# Replacements in a minibinder against a Lampropedia thioredoxin domain-containing protein

The binder covered a mostly loop-built surface of a thioredoxin domain-containing protein from Lampropedia, where an exposed tryptophan and a phenylalanine lay beside a run of acidic residues. The starting design, a helical minibinder of 84 residues, laid its first helix across this surface. All structures and binding outcomes here were computed, and none was measured.

Target sequence: MASDTAAATDGKSVAPLRVVGLCAAWCGVCREYAPLFAQFAAQAPDVTTVWLDVEEPAISAALDDVDVETFPTIAIGRGDTLLFWGDVLPHLRVLERLVADLRDPLASAPATPAAYQRAWRALQPLLRD

Starting binder sequence: QNLREAAEDHFRYFEYRMRRLIGLLPRLSREEQERRAERIRSNFRRRVEAAFRRFGATPEEEEEIRRELRARQQRVEEAYRRAQ

A model of the two together, with the target as the first chain:
């Protein structure tokens, strides 16, 4: 009974990975990569995926002072914890390998800049559970 | 993708980053503004030059594209200067 109460405050044992693609509709590389991202999503039901357009005002505001220096940029985290933020070659196998490495719940991410952590946290309410 | 599509992507990316910088100007010192602007400009130049090599642009194609991009870039730079 008491352990159920503690578990209820946690809700889940481990939050699933959330994989966010940051791109823009006008970008040719992004248009080519989007179907690969969707294919990854279809093959990885244990992972939540979200494709974001950085031109949307709410997304732009959440990014705050972060400069998205290339497209596509991939951000990956669990709940409010950012695990990866970086440019990714636009190939399905690259994304698959990156996510596979992060599936290990004991894996720790290198420190990421505070601005990326803040942007990740600001994005979470916009991603709709 | 062809040369003109790549050049257009690179320009729109330059424009996007400059728009973001313009929105940040009140939070940045003048020195930081210029450092970020120059990084954005340098990245844009490098990407366009790389596209010329990737697609085997003729000197005539390079000249024409550079002229068109310069005119468009000038308008973005004017907006940046006004916002400073």
């Amino acid at each position: 009974m008491a352990s159920d109460t503690a578990a209820a405050t946690d809700g889940k044992s481990v939050a699933p990975l959330r994989v966010v693609g940051l791109c823009a509709a006008w970008c040719g590389v992004c248009r080519e990569y989007a179907p690969l991202f969707a294919q990854f999503a279809a093959q990885a039901p244990d992972v939540t995926t979200v494709w974001l357009d950085v031109e949307e005002p709410a997304i732009s505001a959440a990014l705050d002072d972060v400069d998205v220096e290339t497209f596509p940029t991939i951000a990956i985290g669990r709940g409010d914890t950012l695990l990866f933020w970086g440019d990714v070659l636009p190939h399905l196998r690259v994304l698959e390998r990156l996510v596979a490495d992060l599936r290990d719940p004991l894996a720790s991410a290198p420190a990421t800049p505070a601005a990326y952590q803040r942007a990740w946290r600001a994005l979470q309410p916009l991603l709709r559970d | 993708q062809n040369l003109r599509e790549a050049a257009e992507d690179h320009f729109r990316y330059f424009e996007y980053r400059m728009r973001r910088l313009i929105g940040l100007l009140p939070r940045l010192s003048r020195e930081e503004q210029e450092r970020r602007a120059e990084r954005i400009r340098s990245n844009f130049r490098r990407r366009v030059e790389a596209a010329f090599r990737r697609f085997g642009a003729t000197p005539e194609e390079e000249e024409e594209i550079r002229r068109e991009l310069r005119a468009r870039q000038q308008r973005v730079e004017e907006a940046y200067r006004r916002a400073q």

Along that helix, binder D9 met target C27 and G28, while R12, Y13 and Y16 gathered around target W26. Binder R17, R19 and R27 formed salt bridges with target D67, E55 and D64, respectively, and R20 and L24 faced the target's acidic loop. Each candidate was made from the template, meaning the best design up to that point, and compared with it.

## Candidate 1: R12A, R17V, R20K

These replacements, applied to the starting binder, yielded a far looser predicted binder, with no reliable placement on the target. In the first helix, R12 had rested against target W26, R17 had paired with target D67, and R20 had hydrogen-bonded to the backbone of target S60, D64 and V66. Lysine kept the charge but not arginine's fan of hydrogen-bond donors, although no single replacement could be blamed.

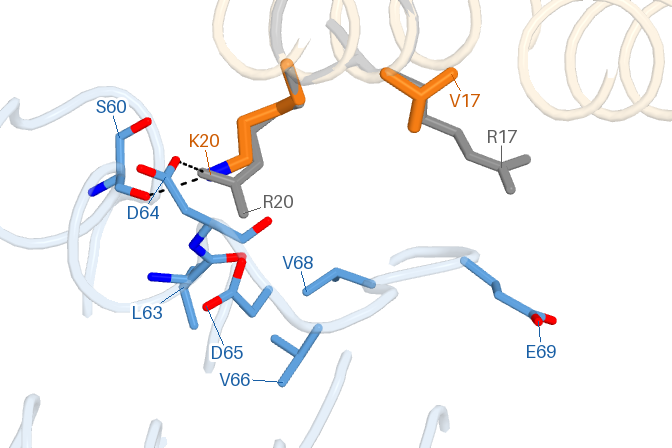
R20K and R17V near target S60 and L63 to V66, with old side chains gray, new ones orange and target residues blue. These views use one predicted model apiece and draw its polar contacts as dashes; the discussion ignores those that don't recur across predictions.

## Candidate 2: Y13F

Y13F, when placed in the template, shifted predicted binding favorably. This first-helix tyrosine had lain against target W26, E69, T70 and F71 and hydrogen-bonded to the backbone of target V68, E69 and T70. Phenylalanine gave up those bonds but kept the packing, which suggested that the hydroxyl did not repay the cost of burying it. This candidate became the template.

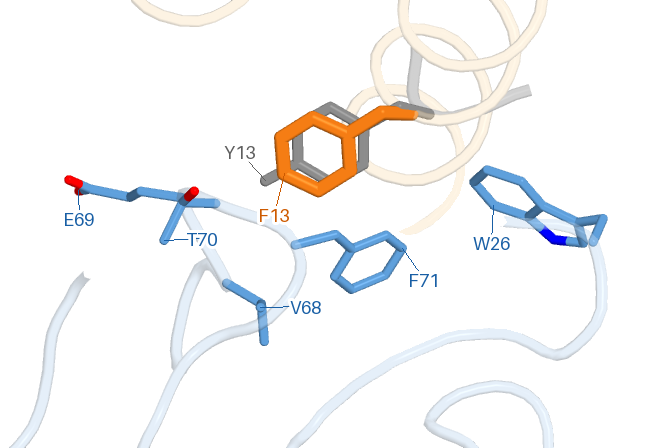
Y13F beside target W26 and V68 to F71.

## Candidate 3: L24E

The prediction was that L24E weakened binding greatly. Leucine, late in the first helix, had leaned on target D65, whereas glutamate only grazed target D64. Binder R20 also traded its backbone bond to target D64 for one to L63. A carboxylate was probably repelled by the aspartates of this loop, and L24 was kept.

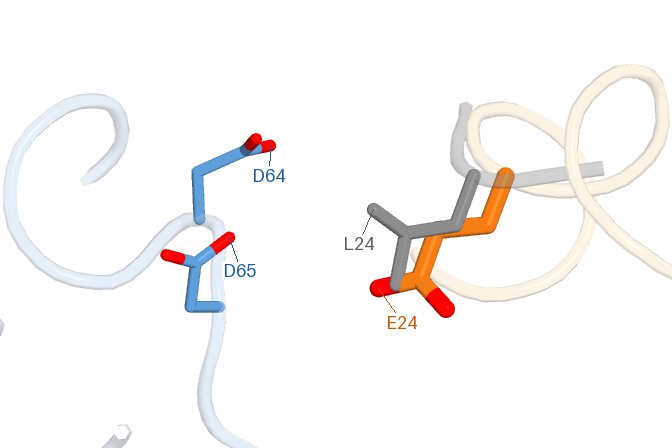
L24E near target D64 and D65.

## Candidate 4: F13L, Y16H, R39Y

According to the prediction, this variant bound far worse than the template, and it could not be positioned with confidence. F13 had sat by target W26 and F71, Y16 against target V54, E55 and F71, and second-helix R39 had paired with target E69. Shrinking neighbouring aromatics while removing a positive charge may have cost too much, but the effects could not be separated.

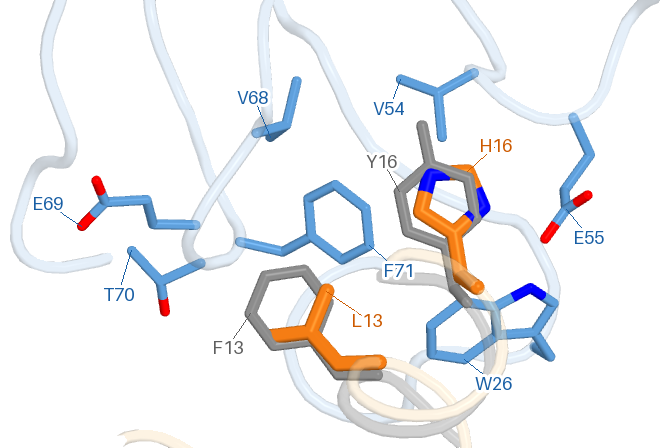
F13L and Y16H among target W26, V54, E55 and V68 to F71.

## Candidate 5: F13Y, Y16R, R20A

Together, these replacements yielded a much looser predicted binder with no dependable pose. Tyrosine restored the less favored starting residue at position 13. Arginine put a charge where Y16 had covered target V54 and F71, and alanine could not supply R20's hydrogen bonds to the acidic loop. Any of these could have contributed.

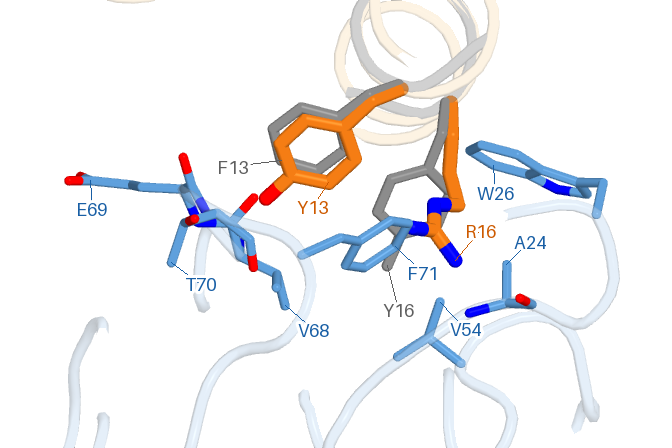
F13Y and Y16R, overlaid on the template's pose, near target W26, V54 and F71.

## Candidate 6: Q1Y, R17E, R20F

Placed in the template, this set shifted predicted binding very unfavorably and left the pose unresolved. N-terminal Q1 had only brushed target V29 and E32. The arginines seemed the likelier losses: glutamate reversed R17's charge next to target D67 and E69, and phenylalanine at position 20 had no donors for the target backbone.

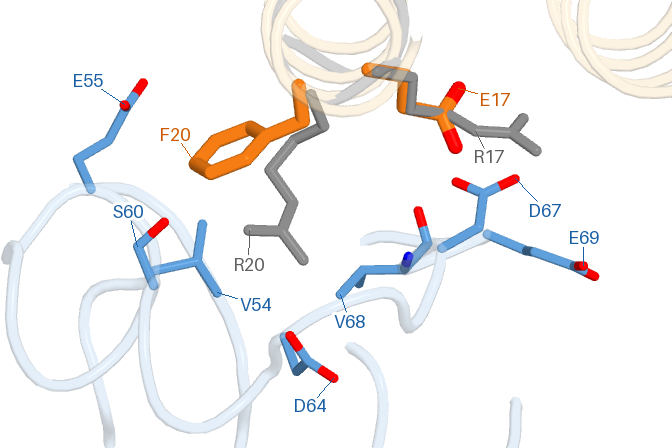
R20F and R17E, overlaid on the template's pose, near target S60, D64, D67 and E69.

## Candidate 7: R20L

R20L alone was expected to weaken binding sharply. Arginine had hydrogen-bonded to target S60 and the backbone of S60, D64 and V66, while leucine merely skimmed S60.

The change spread along the interface. Binder L24 left target D65, and R17 and R39 lost target E69. Binder D9 gained packing with target G28 and N43 a backbone bond to target E69, but binder E5 approached the like-charged target E32. R20 therefore appeared to set the helix's position, and it was retained.

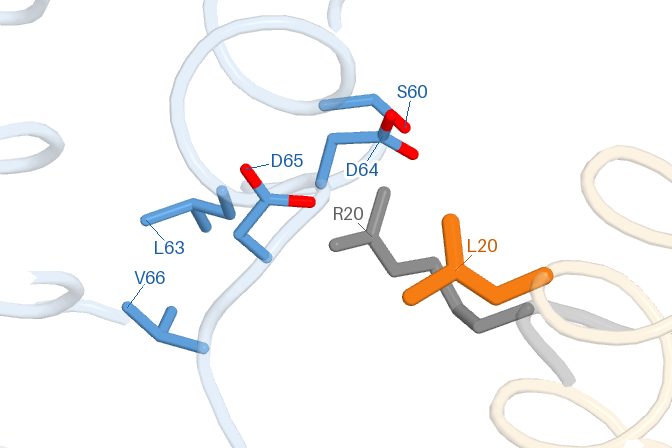
R20L facing target S60 and L63 to V66.

## Candidate 8: Q1M

According to the prediction, the Q1M variant bound about as well as the template. Methionine settled against target G28, V29 and E32, where glutamine had made only glancing contact. The extra packing brought no clear benefit, perhaps because a chain end is mobile, and the template stayed unchanged.

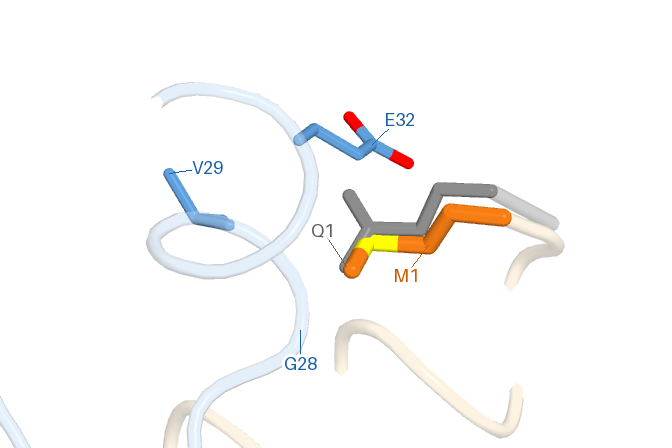
Q1M beside target G28, V29 and E32.

## Candidate 9: Q1H, Y16V, R47N

Applied to the template, these replacements yielded a far looser predicted binder whose position was uncertain. Q1 had offered little contact, but Y16 had spanned target V54, E55 and F71, and second-helix R47 had hydrogen-bonded to target T70. Valine and asparagine were plausibly too short for those roles, though neither was tested alone.

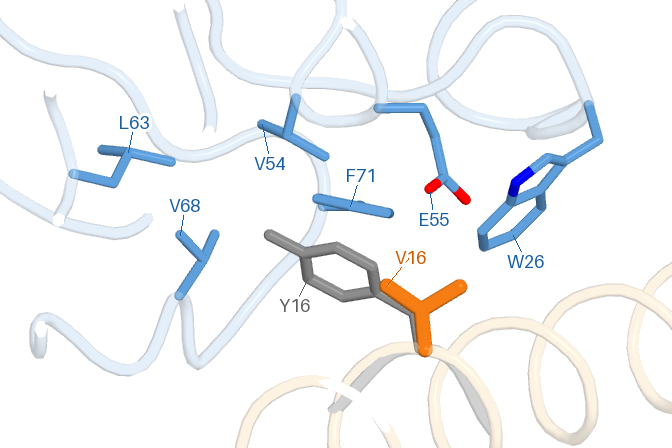
Y16V, overlaid on the template's pose, near target W26, V54, E55 and F71.

## Candidate 10: F13K, R19Q, R36A

This combination shifted predicted binding strongly for the worse, and no credible complex emerged. Lysine put a charge in F13's place beside target W26 and F71, glutamine removed the charge pairing R19 with target E55, and alanine trimmed second-helix R36, which had just reached target D65. Burying the lysine was a likely, but unisolated, penalty.

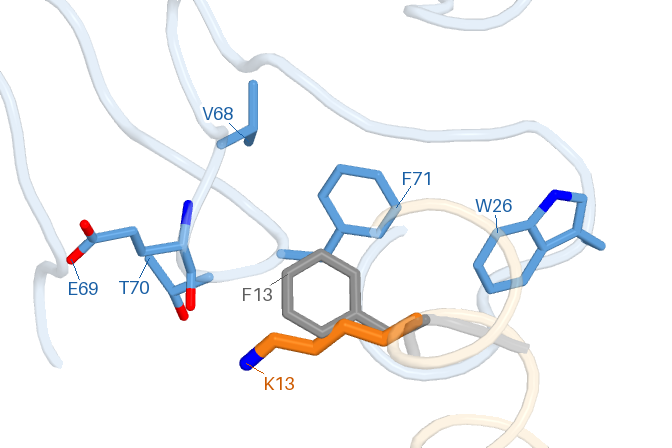
F13K, overlaid on the template's pose, beside target W26 and V68 to F71.

## Candidate 11: D9E, R17Y, R47S

The model indicated that these replacements weakened binding greatly, leaving no trustworthy pose. D9 had touched target C27 and hydrogen-bonded to the backbone of target G28 and V29, a geometry that the longer glutamate might not reproduce. Tyrosine could not replace R17's salt bridge to target D67, and serine was much shorter than the R47 that had reached target T70.

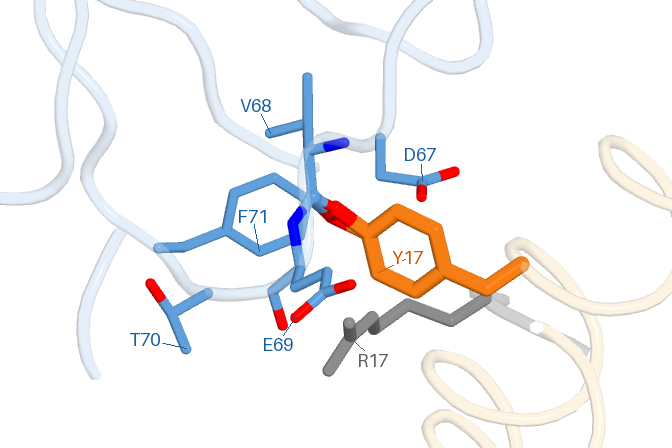
R17Y near target D67 to F71.

## Candidate 12: A71E

According to the prediction, the A71E variant bound essentially like the template. Binder position 71 lay in the third helix, and neither residue there made lasting contact with the target. Negative charge seemed harmless this far from the acidic surface, but it was not carried forward.

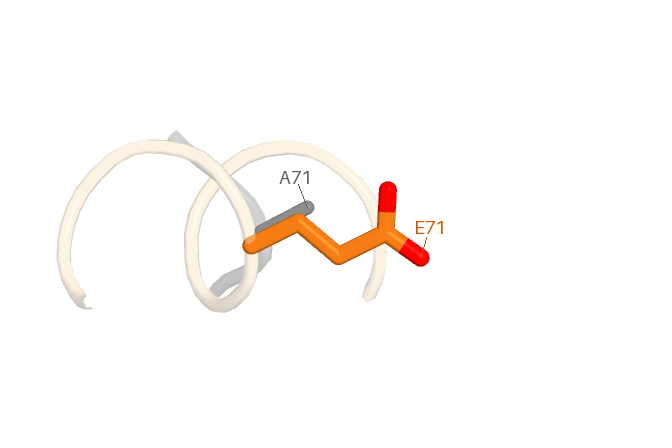
A71E, with no target residue close enough to be drawn.

## Candidate 13: Q1M, F13L, F55Y

These replacements, applied to the template, yielded a tighter predicted binder. M1 lay against target G28, V29 and E32, and its backbone hydrogen-bonded to E32. L13 kept phenylalanine's contacts with target E69, T70 and F71 but lost target W26. Binder position 55, in the second helix, stayed clear of the target.

Q1M alone had been neutral, and the contacts did not reveal what produced the gain. Leucine evidently could serve at position 13, so candidate 4 more likely suffered from its other replacements. The whole set entered the template.

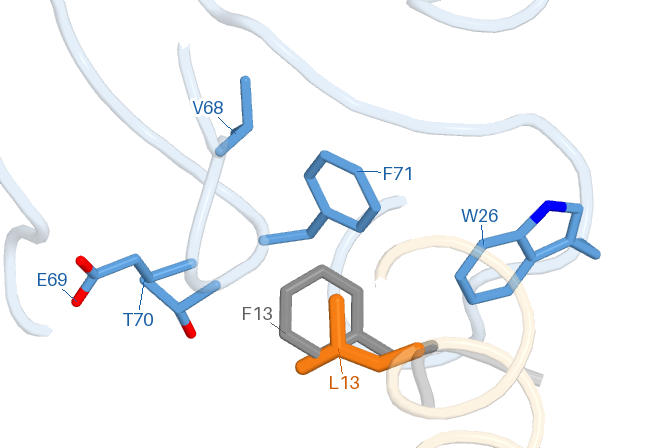
F13L beside target W26 and V68 to F71.

## Candidate 14: Y16E

Y16E, when placed in the new template, shifted predicted binding very unfavorably, and the binder no longer had a well-defined pose. Tyrosine had covered target V54, E55 and F71. Glutamate removed that broad ring and would bring a negative charge near target E55, so lost packing and repulsion were both plausible causes.

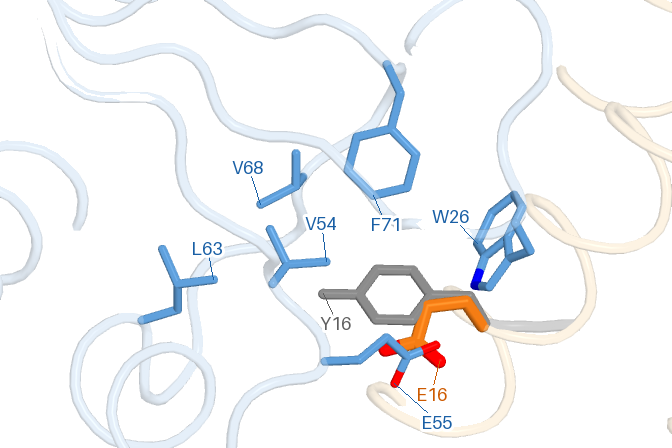
Y16E, overlaid on the template's pose, near target W26, V54, E55 and F71.

## Candidate 15: R47M, L69N, A79E

The expectation was that this set left binding about unchanged. Methionine gave up R47's hydrogen bond to target T70 and only brushed target E69 and T70, while binder positions 69 and 79 in the third helix remained off the interface. L13 also lost target T70, and R19 its salt bridge to target E55. These contacts appeared dispensable here, and the template was kept.

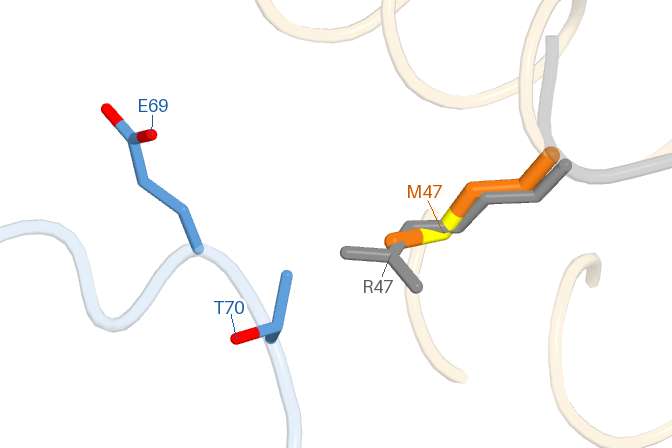
R47M near target E69 and T70.

## Candidate 16: H10D, E15L, A79E

According to the prediction, this variant bound much as the template did. Positions 10 and 15 belonged to the first helix but, like position 79, made no persistent target contact before or after. The bridge from R19 to target E55 again disappeared without evident cost. None of the replacements was adopted.

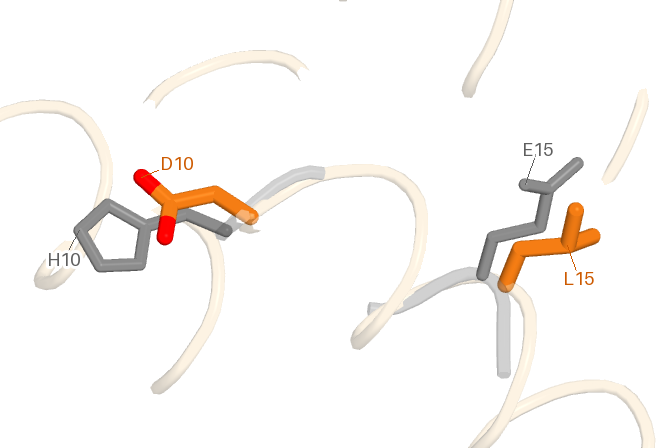
H10D and E15L, with no target residue close enough to be drawn.

## Candidate 17: M1K, R12Y, L24M

Applied together, these replacements yielded a far looser predicted binder that could not be reliably placed. M1 had lain against target G28, V29 and E32, R12 against target W26, and L24 against target D65. Each new side chain might have been expected to suit its neighbours, so the old contacts did not explain the size of the loss.

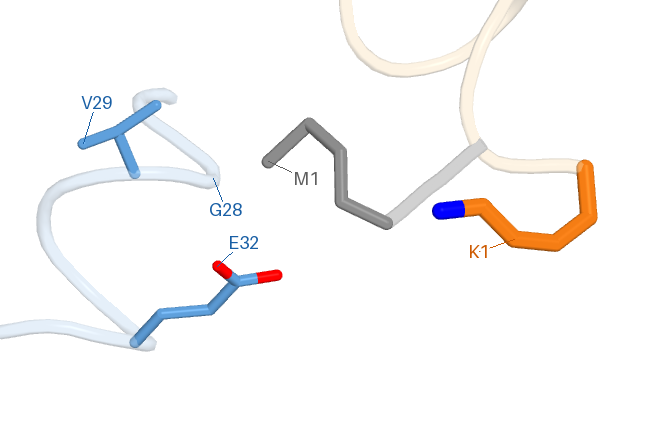
M1K, overlaid on the template's pose, beside target G28, V29 and E32.

## Candidate 18: Y16F, R17K, R20Q

These replacements, when placed in the template, shifted predicted binding far in the unfavorable direction. F16 kept target V54 and F71 but lost E55. K17 kept the salt bridge to target D67 and moved from E69 to V68, adding a backbone hydrogen bond. Q20 bonded only to the backbone of target L63.

Binder R39 gained a bridge to target D67, while M1, L13 and L24 lost packing with target E32, E69 and D65, respectively. Given the R20L result, losing arginine's reach and multiple donors was a likely contributor.

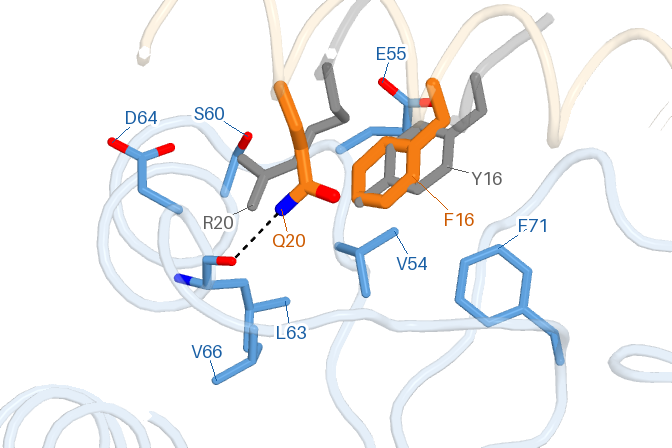
Y16F and R20Q near target V54, E55, S60, L63, D64, V66 and F71.

## Candidate 19: R19H

R19H was predicted to leave binding about the same. This first-helix arginine had paired with target E55, whereas histidine made no sustained contact. As candidates 15 and 16 had suggested, the bridge seemed to add little, perhaps because water competed for both charges. The template retained R19.

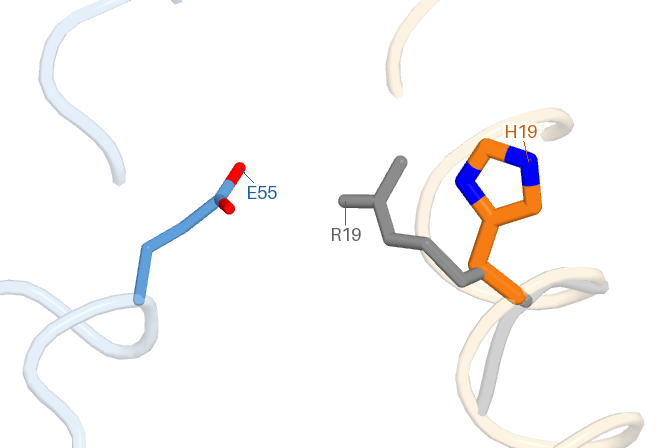
R19H near target E55.

## The best design

Candidate 13 was the best overall, differing from the start by Q1M, Y13L and F55Y. It was predicted to bind far better than the starting design, with a confidently modelled interface.

Final binder sequence: MNLREAAEDHFRLFEYRMRRLIGLLPRLSREEQERRAERIRSNFRRRVEAAFRRYGATPEEEEEIRRELRARQQRVEEAYRRAQ

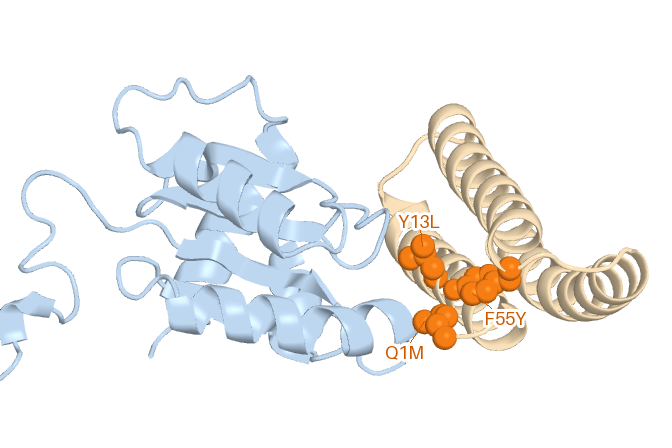
The whole final complex, with the target pale blue, the binder pale orange and side chains that differ from the start as orange spheres.

## What the predictions favored on this target

The predictions favored a helix pairing nonpolar packing near target F71 with hydrogen-bond donors for the acidic loop. Single replacements gave the clearest evidence. Binder position 20 called for arginine, reaching the backbone of target S60, D64 and V66. Position 16 favored tyrosine over target V54 and F71, and every candidate that changed it fared much worse. Position 13 preferred a hydrophobic side chain without a hydroxyl: phenylalanine, or leucine alongside M1 and Y55. Position 24 preferred leucine to glutamate beside target D65.

Binder D9 at the backbone of target G28 and V29, R12 on target W26, and R17 and R39 by target D67 and E69 also seemed worth keeping, though they were changed only in combinations. R27 paired with target D64 but was never varied. Positions 19 and 47 and the tested third-helix sites were more forgiving.

The predictions argued chiefly against acidic side chains at positions 16 and 24, and against giving up R20, even for a nonpolar residue.